The target is holo-[acyl-carrier-protein] synthase from *Deinococcus deserti*, possibly a single domain of it: MIVAVGHDLIEIERIRRMLLREGPRAQKLFAPCELEYAARLSDPTPSLAARFAAKEAFQKVWPRPHGWRDVWVERERTPDGPFPFTPPVLGFTETIAEEMRERGWVAHLTLTHTKEHASAVVVLEER

The starting binder is a nanobody, numbered here straight along the chain rather than by an antibody scheme: EVQLVESGGGLVQAGGSLRLSCVASGISYGIYFMAWYRQPPGNERDWVATIKEKGTEYADSVKGRFTVSRDNAKNTLYLQMNSLEPEDTATYYCWDLSRMIWGQGTLVTVSS

Folding the sequences together gives this model.
């Protein structure tokens, strides 16, 4: 059963300006794994904008306050597979993960971007 | 290993000019999204100027006096600082967004 659906759409240039003008403060919005993934790209901004959108989309479905780094996007390297990385999924702090287990909830994530915009959808499902 | 090295700092009298350089080494592609920051003595790092693939931006306090530019043949970012004021005294750092790294800084001291 679908509990909630969250969506966010953001201009990539807004995130680029933020990262260039706020530097270390803006980096604190992202988990280390998100920064590490993005650093492998020649332009990290579309990737980081999509992750920002994912955090915003999750905020719209989650019933409790939480920090920017309490939810993040994960991808694993797959050097032996048909693709260099797994599909993106959400990671959580233990506090959020425990509540999701107690409620029987799972979160589904998809991301996309164009040249100018990044978007994320989060679906919160009760199993 | 990727490094950014700033240079060109020094002591200058108010009204004077300096040109800072930031050289990127160990890179496989050019410098595209860069910024200059400064850290006045005892203060936080403040944003000064941004250069993107197309376009530049400046903090209000330096607009009209400072000019950022890039030479991708030399992988070098520049900051031309004119009409320097004592309030411009700081350690200046370059920030490379693409590689998410800082340089070591170069000290600029503007005396009255």
């Amino acid at each position: 059963m679908i509990v909630a659906v969250g969506h966010d759409l953001i201009e990539i240039e807004r995130i680029r300006r933020m990262l260039l003008r706020e530097g270390p403060r803006a980096q604190k919005l992202f988990a280390p794994c998100e920064l590490e993934y993005a650093a492998r790209l020649s332009d990290p901004t579309p990737s980081l904008a999509a992750r920002f959108a994912a955090k915003e989309a999750f905020q719209k479905v989650w019933p409790r306050p939480h920090g920017w780094r309490d939810v993040w996007v994960e991808r694993e390297r797959t050097p032996d597979g048909p693709f260099p990385f797994t599909p993106p999924v959400l990671g959580f702090t233990e506090t959020i993960a425990e509540e999701m287990r107690e409620r029987g909830w799972v979160a589904h994530l998809t991301l996309t971007h164009t040249k100018e915009h990044a978007s994320a959808v989060v679906v919160l499902e009760e199993r | 290993e990727v490094q950014l090295v700033e240079s060109g700092g020094g002591l200058v009298q108010a009204g004077g000019s300096l040109r800072l350089s930031c050289v990127a080494s160990g890179i496989s592609y050019g410098i595209y999204f860069m910024a200059w920051y400064r850290q006045p003595p005892g203060n936080e790092r403040d944003w000064v100027a941004t250069i993107k693939e197309k376009g530049t931006e400046y903090a209000d306090s330096v607009k009209g006096r400072f000019t950022v530019s890039r030479d991708n043949a030399k992988n070098t970012l520049y900051l031309q600082m004119n009409s320097l004021e004592p309030e411009d005294t700081a350690t200046y750092y370059c920030w490379d967004l693409s590689r998410m790294i800082w340089g070591q800084g170069t000290l600029v001291t503007v005396s009255s």

Every structure here is a computer model, and every effect on binding is a prediction scored from such modelled interfaces, not a laboratory measurement.

## Trial 1: F33R + T50V + E57Q + W95Y

The F33R + T50V + E57Q + W95Y mutant should bind the target less tightly than the starting design, which is the first baseline. In that baseline, F33 in CDR1 lies against target residues R16 and D43, and T50 in CDR2 rests on L20. E57, also in CDR2, forms a salt bridge with R17, while W95 in CDR3 covers L20 and Q27 and hydrogen-bonds to the backbone of L19. The model does not place the mutant reliably, so there are no new contacts to compare. One plausible cost is charge: E57Q removes the negative partner of R17, and F33R brings a positive charge close to R16. With four mutations made together, none can be singled out. The starting design remains the baseline.

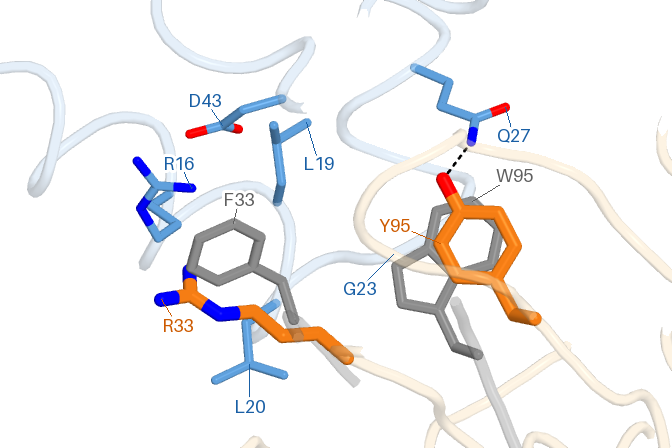
Close-up of F33R and W95Y, with the old side chains in gray, the new ones in orange and target residues, including R16, L20 and Q27, in blue. These views use one predicted model apiece and draw its polar contacts as dashes; some don't hold up in repeat predictions, and the text doesn't count them.

## Trial 2: A35V

With A35V on the binder, predicted affinity is decreased relative to the baseline. A35 sits in CDR1 and makes only marginal contact with L20 of the target. Valine is also hydrophobic but bulkier, and the model gives no dependable position for the mutant. The likeliest reading is that there is little spare room here for a larger side chain, though so slight a starting contact cannot prove it. The baseline keeps its alanine.

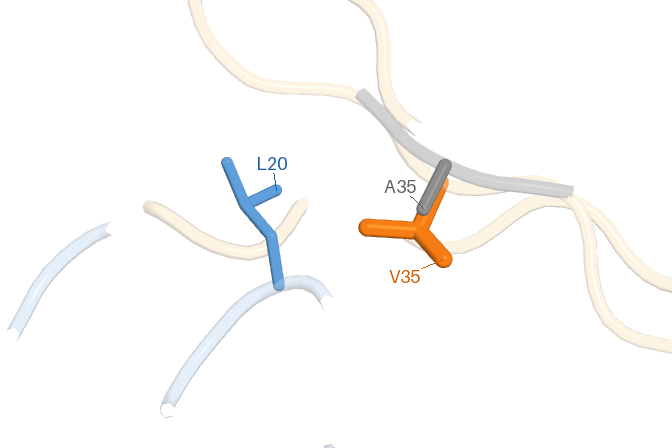
Close-up of A35V, laid onto the earlier design's pose, with target residue L20.

## Trial 3: K52Y

As far as binding the target goes, K52Y is predicted to be beneficial. In the baseline, K52 in CDR2 forms a salt bridge with target residue E13 and also lies against L20. The tyrosine gives up the salt bridge but keeps the contact with L20. A broad aromatic ring probably suits the hydrophobic L20 better than lysine's flexible, charged chain does, enough to outweigh the lost charge pair. The mutant becomes the new baseline, so position 52 is now tyrosine.

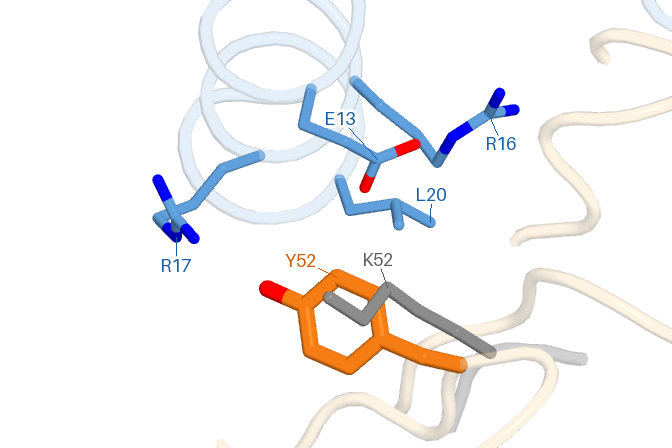
Close-up of K52Y, with target residues E13, R16, R17 and L20.

## Trial 4: W95Y

For W95Y, the modelled outcome is a binder likely much looser than the baseline. This mutation was one of the four in the first trial and now stands alone. W95 in CDR3 packs against L20 and Q27 of the target, and its side chain hydrogen-bonds to the backbone of L19. No trustworthy placement emerges for the tyrosine. Both side chains are aromatic and both can hydrogen-bond, so the likely difference is size: tyrosine offers less surface to cover the same patch. The baseline retains W95.

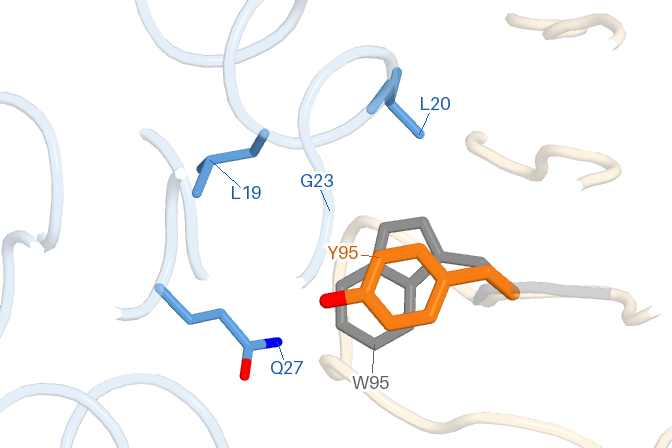
Close-up of W95Y, laid onto the earlier design's pose, with target residues L19, L20, G23 and Q27.

## Trial 5: E57Q

The E57Q mutant should bind the target less tightly than the baseline. E57 in CDR2 pairs with R17 of the target through a salt bridge. Glutamine is almost the same size and still polar, but it carries no charge. The mutant's interface is not modelled with confidence, so the loss of the salt bridge is inferred rather than seen. It is nonetheless the simplest explanation, since charge is the main thing that changes. E57 stays in the baseline.

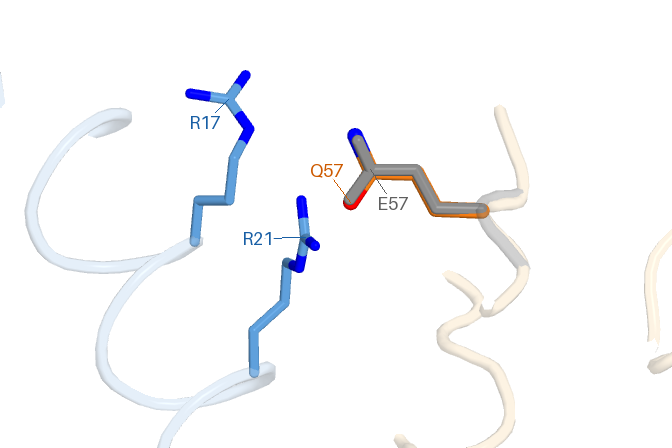
Close-up of E57Q, laid onto the earlier design's pose, with target residues R17 and R21.

## Trial 6: L97N

With L97N on the binder, predicted affinity is strongly decreased relative to the baseline. L97 lies in CDR3, where it packs against R16, L19 and L20 of the target. Asparagine is a little smaller and, more importantly, polar. The model cannot settle the mutant against the target. Replacing a greasy side chain with a polar one beside two leucines probably forfeits hydrophobic contact. The baseline is unchanged.

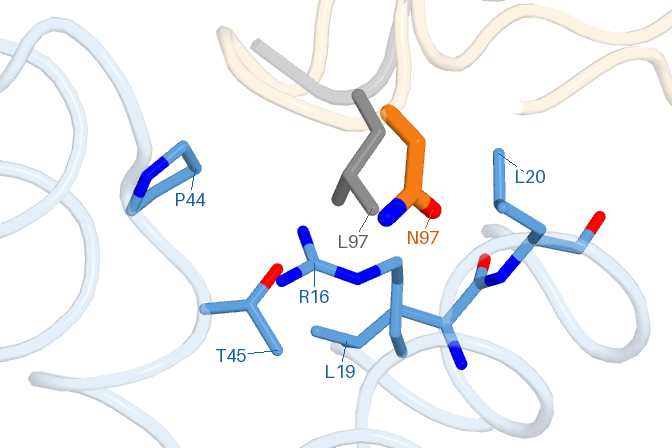
Close-up of L97N, laid onto the earlier design's pose, with target residues including R16, L19 and L20.

## Trial 7: F33L

As far as binding the target goes, F33L is predicted to be detrimental. In the current baseline, F33 of CDR1 rests on R16 and L20. Leucine remains hydrophobic but lacks the aromatic ring, and its contacts cannot be read from the uncertain model. A flat ring can sit favourably against an arginine, so losing it next to R16 may be what costs the mutant. Phenylalanine stays at position 33.

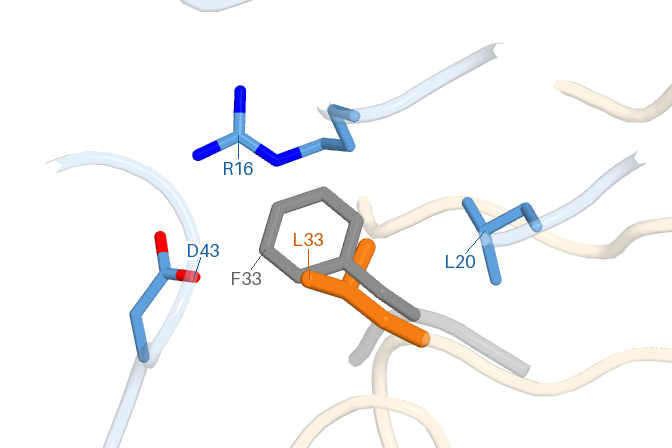
Close-up of F33L, with target residues R16, L20 and D43.

## Trial 8: L97Y

For L97Y, the modelled outcome is a binder likely looser than the baseline. The position is again the CDR3 leucine that packs on R16, L19 and L20. Tyrosine is larger, aromatic and carries a hydroxyl group. The prediction leaves its placement unresolved. The added bulk may simply not fit where leucine does. L97 is kept.

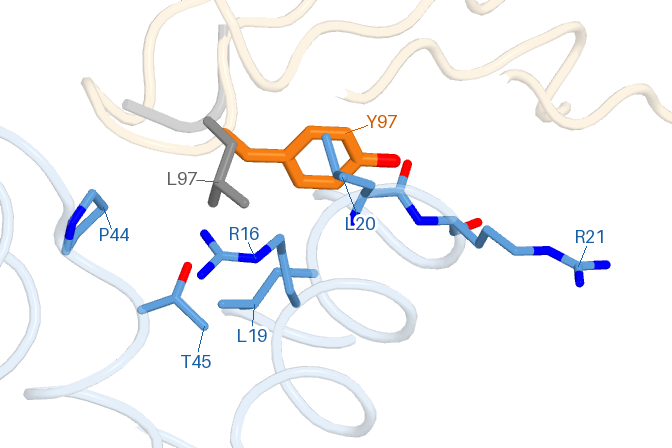
Close-up of L97Y, laid onto the earlier design's pose, with target residues including R16, L19 and L20.

## Trial 9: M34Q

The M34Q mutant should bind the target much less tightly than the baseline. M34 in CDR1 only grazes L20, so little direct contact is at stake. Glutamine is similar in length but polar, and the modelled interface is no longer reliable. A polar group may be poorly tolerated in this position, but the baseline contacts alone do not account for so large a predicted loss. Methionine remains.

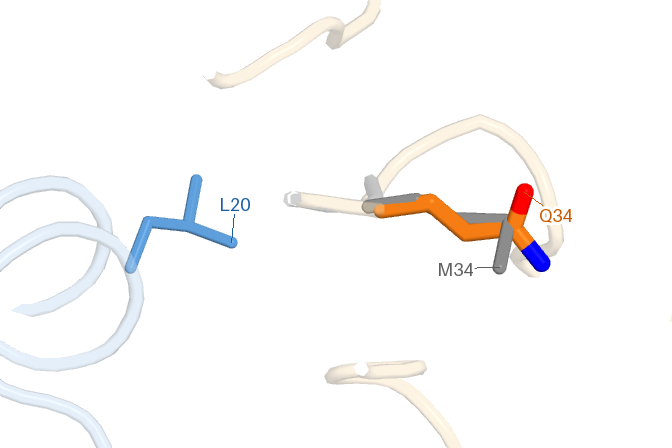
Close-up of M34Q, with target residue L20.

## Trial 10: F33M + M34T + L97P + S98T

With F33M + M34T + L97P + S98T on the binder, predicted affinity is strongly decreased relative to the baseline. The first two mutations are in CDR1, where F33 packs on R16 and L20 and M34 lightly touches L20. The other two are in CDR3, where L97 packs on R16, L19 and L20 and S98 sits near L41, S42 and P44 with little contact. None of the new side chains can be located with confidence. Proline restricts the backbone, so L97P may disturb the shape of the CDR3 loop, but the four changes cannot be separated. All four original residues stay.

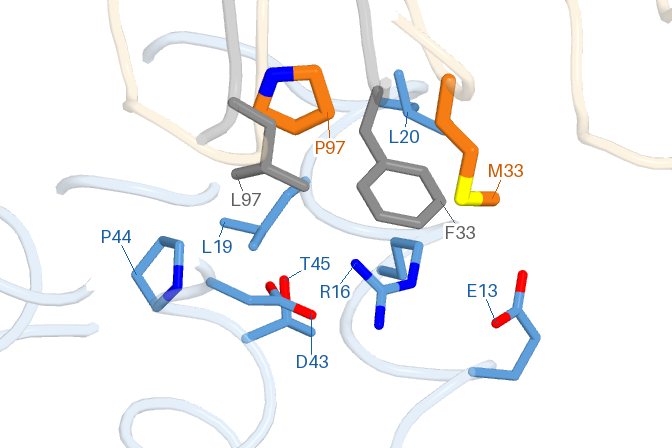
Close-up of F33M and L97P, with target residues including R16, L19, L20 and D43.

## Trial 11: L97I

As far as binding the target goes, L97I is predicted to be detrimental. This is the gentlest change tried at the position: isoleucine has the same size and the same hydrophobic character as leucine, and only its branching differs. Even so, the model finds no secure placement against R16, L19 and L20. The result suggests that the shape of the side chain matters here as well as its greasiness. The baseline keeps L97.

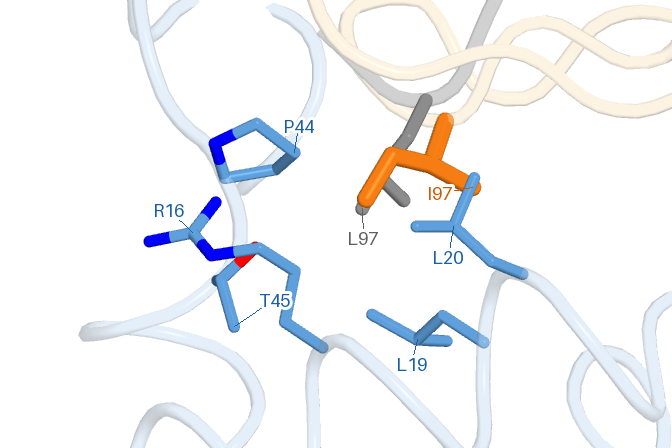
Close-up of L97I, with target residues including R16, L19 and L20.

## Trial 12: M100F

For M100F, the modelled outcome is a binder likely on par with the baseline. M100 in CDR3 packs on L35, A38, A39, P44 and L48 of the target. Phenylalanine keeps all of these except A38 and adds Q27. Elsewhere, Y29 gains a hydrogen bond to the backbone of L41, F33 reaches D43 and Y52 reaches R16, while W95 loses its hydrogen bond to the backbone of L19. Both residues are large and hydrophobic, which probably explains why the exchange is nearly even. With no predicted gain, M100F is not carried forward.

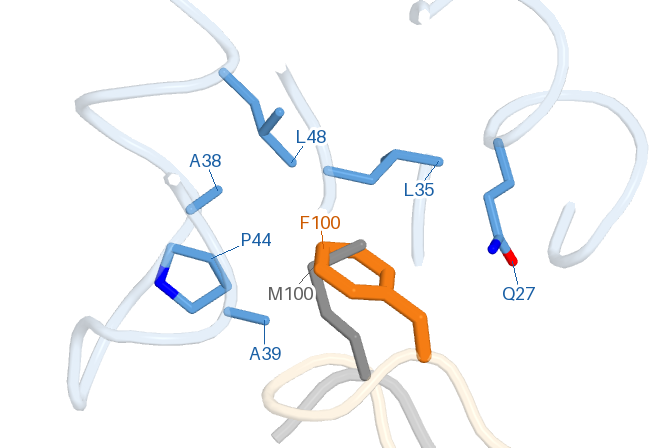
Close-up of M100F, with target residues including Q27, L35, A38, A39 and P44.

## Trial 13: L97W

The L97W mutant should bind the target much less tightly than the baseline. Tryptophan is the largest side chain tried in place of L97, which packs on R16, L19 and L20. It is hydrophobic enough for those neighbours, but the model does not seat it convincingly. Excess size is the likely problem. Leucine stays once more.

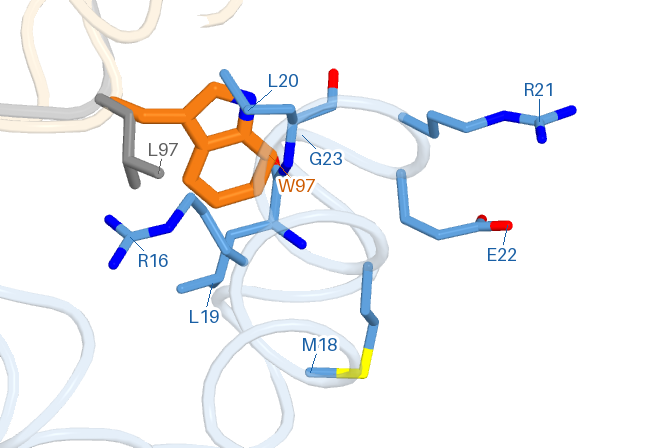
Close-up of L97W, laid onto the earlier design's pose, with target residues including R16, L19 and L20.

## Trial 14: S98N

With S98N on the binder, predicted affinity is increased relative to the baseline. S98, next to L97 in CDR3, makes only faint contact with L41, S42 and P44. Asparagine packs properly on P44. It is larger than serine yet still polar, so it can probably fill more of the space beside the target without bringing an exposed greasy group. The mutant becomes the new baseline, now carrying Y52 and N98.

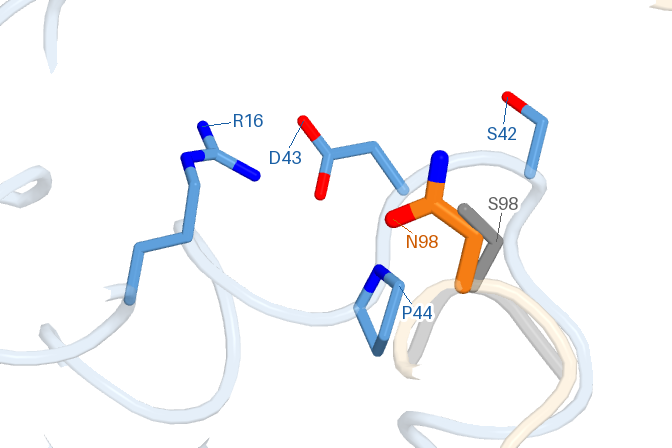
Close-up of S98N, with target residues R16, S42, D43 and P44.

## Trial 15: F33H + Y52E + L97K + N98G

As far as binding the target goes, F33H + Y52E + L97K + N98G is predicted to be strongly detrimental. In the baseline, F33 packs on R16 and L20, Y52 on L20, L97 on R16, L19 and L20, and N98 on P44. The mutant's contacts cannot be assigned. L97K would put a positive charge near R16, a likely source of repulsion, but the combined result does not show how much each mutation contributes. None is adopted.

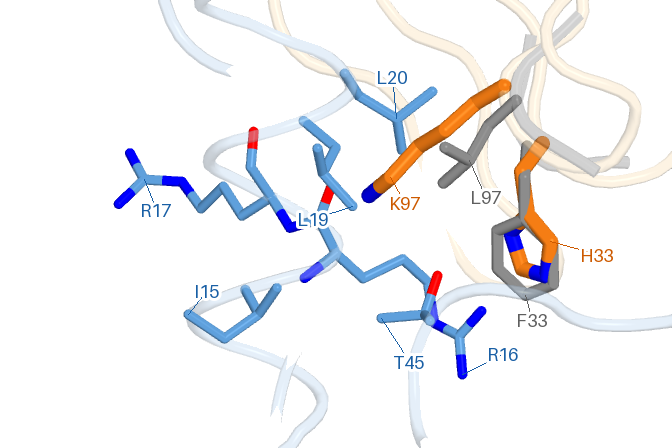
Close-up of F33H and L97K, laid onto the earlier design's pose, with target residues including R16, L19 and L20.

## Trial 16: F33N

For F33N, the modelled outcome is a binder likely tighter than the baseline. The asparagine in CDR1 still packs on R16 and L20, as F33 does, and Y29 gains a hydrogen bond to the backbone of S42. Asparagine's polar group may suit the charged R16, something the leucine of F33L could not offer. The mutant is the new baseline, with N33, Y52 and N98.

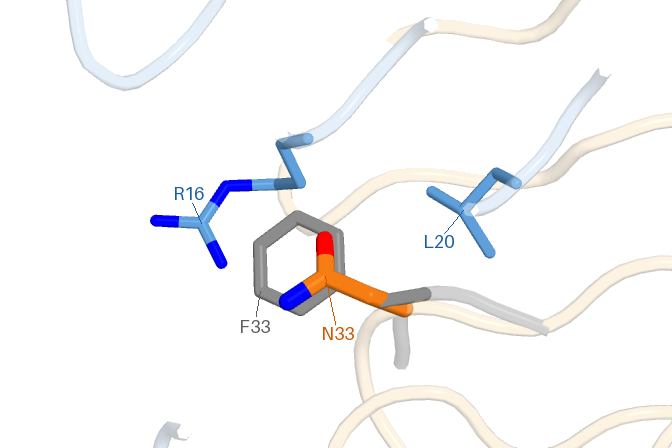
Close-up of F33N, with target residues R16 and L20.

## Trial 17: S28V + Y29N + Y32K + K54G

The S28V + Y29N + Y32K + K54G mutant should bind the target more tightly than the baseline. S28, Y29 and Y32 are in CDR1 and K54 is in CDR2. Only Y29 touches the target steadily beforehand, packing on S42 and hydrogen-bonding to its backbone. N29 loses both contacts, the other three new residues gain none, and E57 no longer packs on R17, though its salt bridge remains. The listed contacts therefore do not explain the predicted gain, and no single mutation can be credited. All four are carried forward.

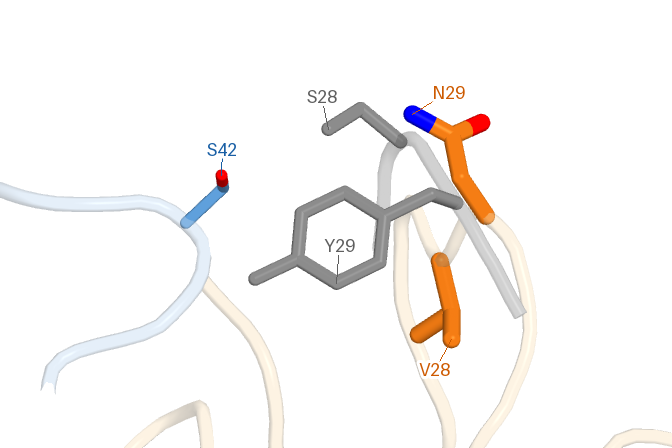
Close-up of S28V and Y29N, with target residue S42.

## The final design

The last mutant is the best design overall, and its predicted binding is far better than that of the starting binder. Its full sequence is: EVQLVESGGGLVQAGGSLRLSCVASGIVNGIKNMAWYRQPPGNERDWVATIYEGGTEYADSVKGRFTVSRDNAKNTLYLQMNSLEPEDTATYYCWDLNRMIWGQGTLVTVSS

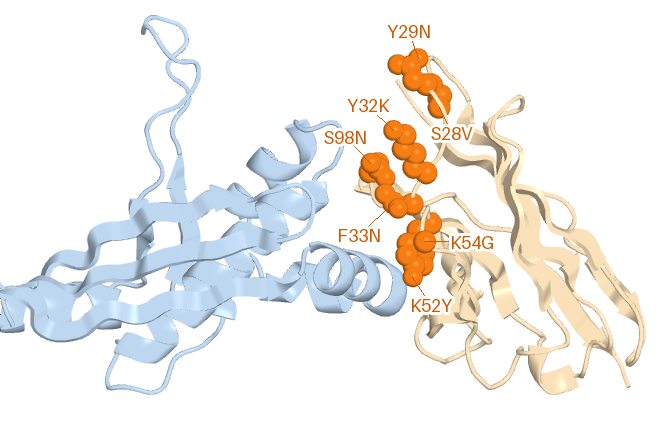
The whole final complex, with the target in pale blue, the binder in pale orange and the side chains that differ from the start as orange spheres.

## What this target wants from a binder

The modelled interface centres on a target helix running through R16, R17, L19 and L20, where hydrophobic and positively charged side chains lie close together. The predictions favor a binder that answers both.

At position 97, they favor leucine. Asparagine, tyrosine, isoleucine and tryptophan each look worse alone, and proline and lysine appear only in losing combinations. At position 95, they favor tryptophan over tyrosine. At position 57, they favor a negative charge facing R17, since uncharged glutamine looks worse.

Position 52 is better served by tyrosine than by lysine; in the final model Y52 packs on E13, R17 and L20. Position 33 favors asparagine over phenylalanine, and phenylalanine over leucine. Arginine, methionine and histidine were tried there only alongside other changes, so their own effects remain open.

At position 98, asparagine is favored over serine, and in the final model it hydrogen-bonds to the backbone of S42. Position 100 wants a large hydrophobic side chain, with methionine and phenylalanine predicted to be about equal against the region around A39 and P44.

The predictions advise against a polar glutamine at position 34 or added bulk at position 35, even though both positions barely meet the target. The gain from changing 28, 29, 32 and 54 belongs to the group, and its cause is unresolved. Y37, W47 and W102 also contact the target in the final model, but they were never varied, so their importance is untested.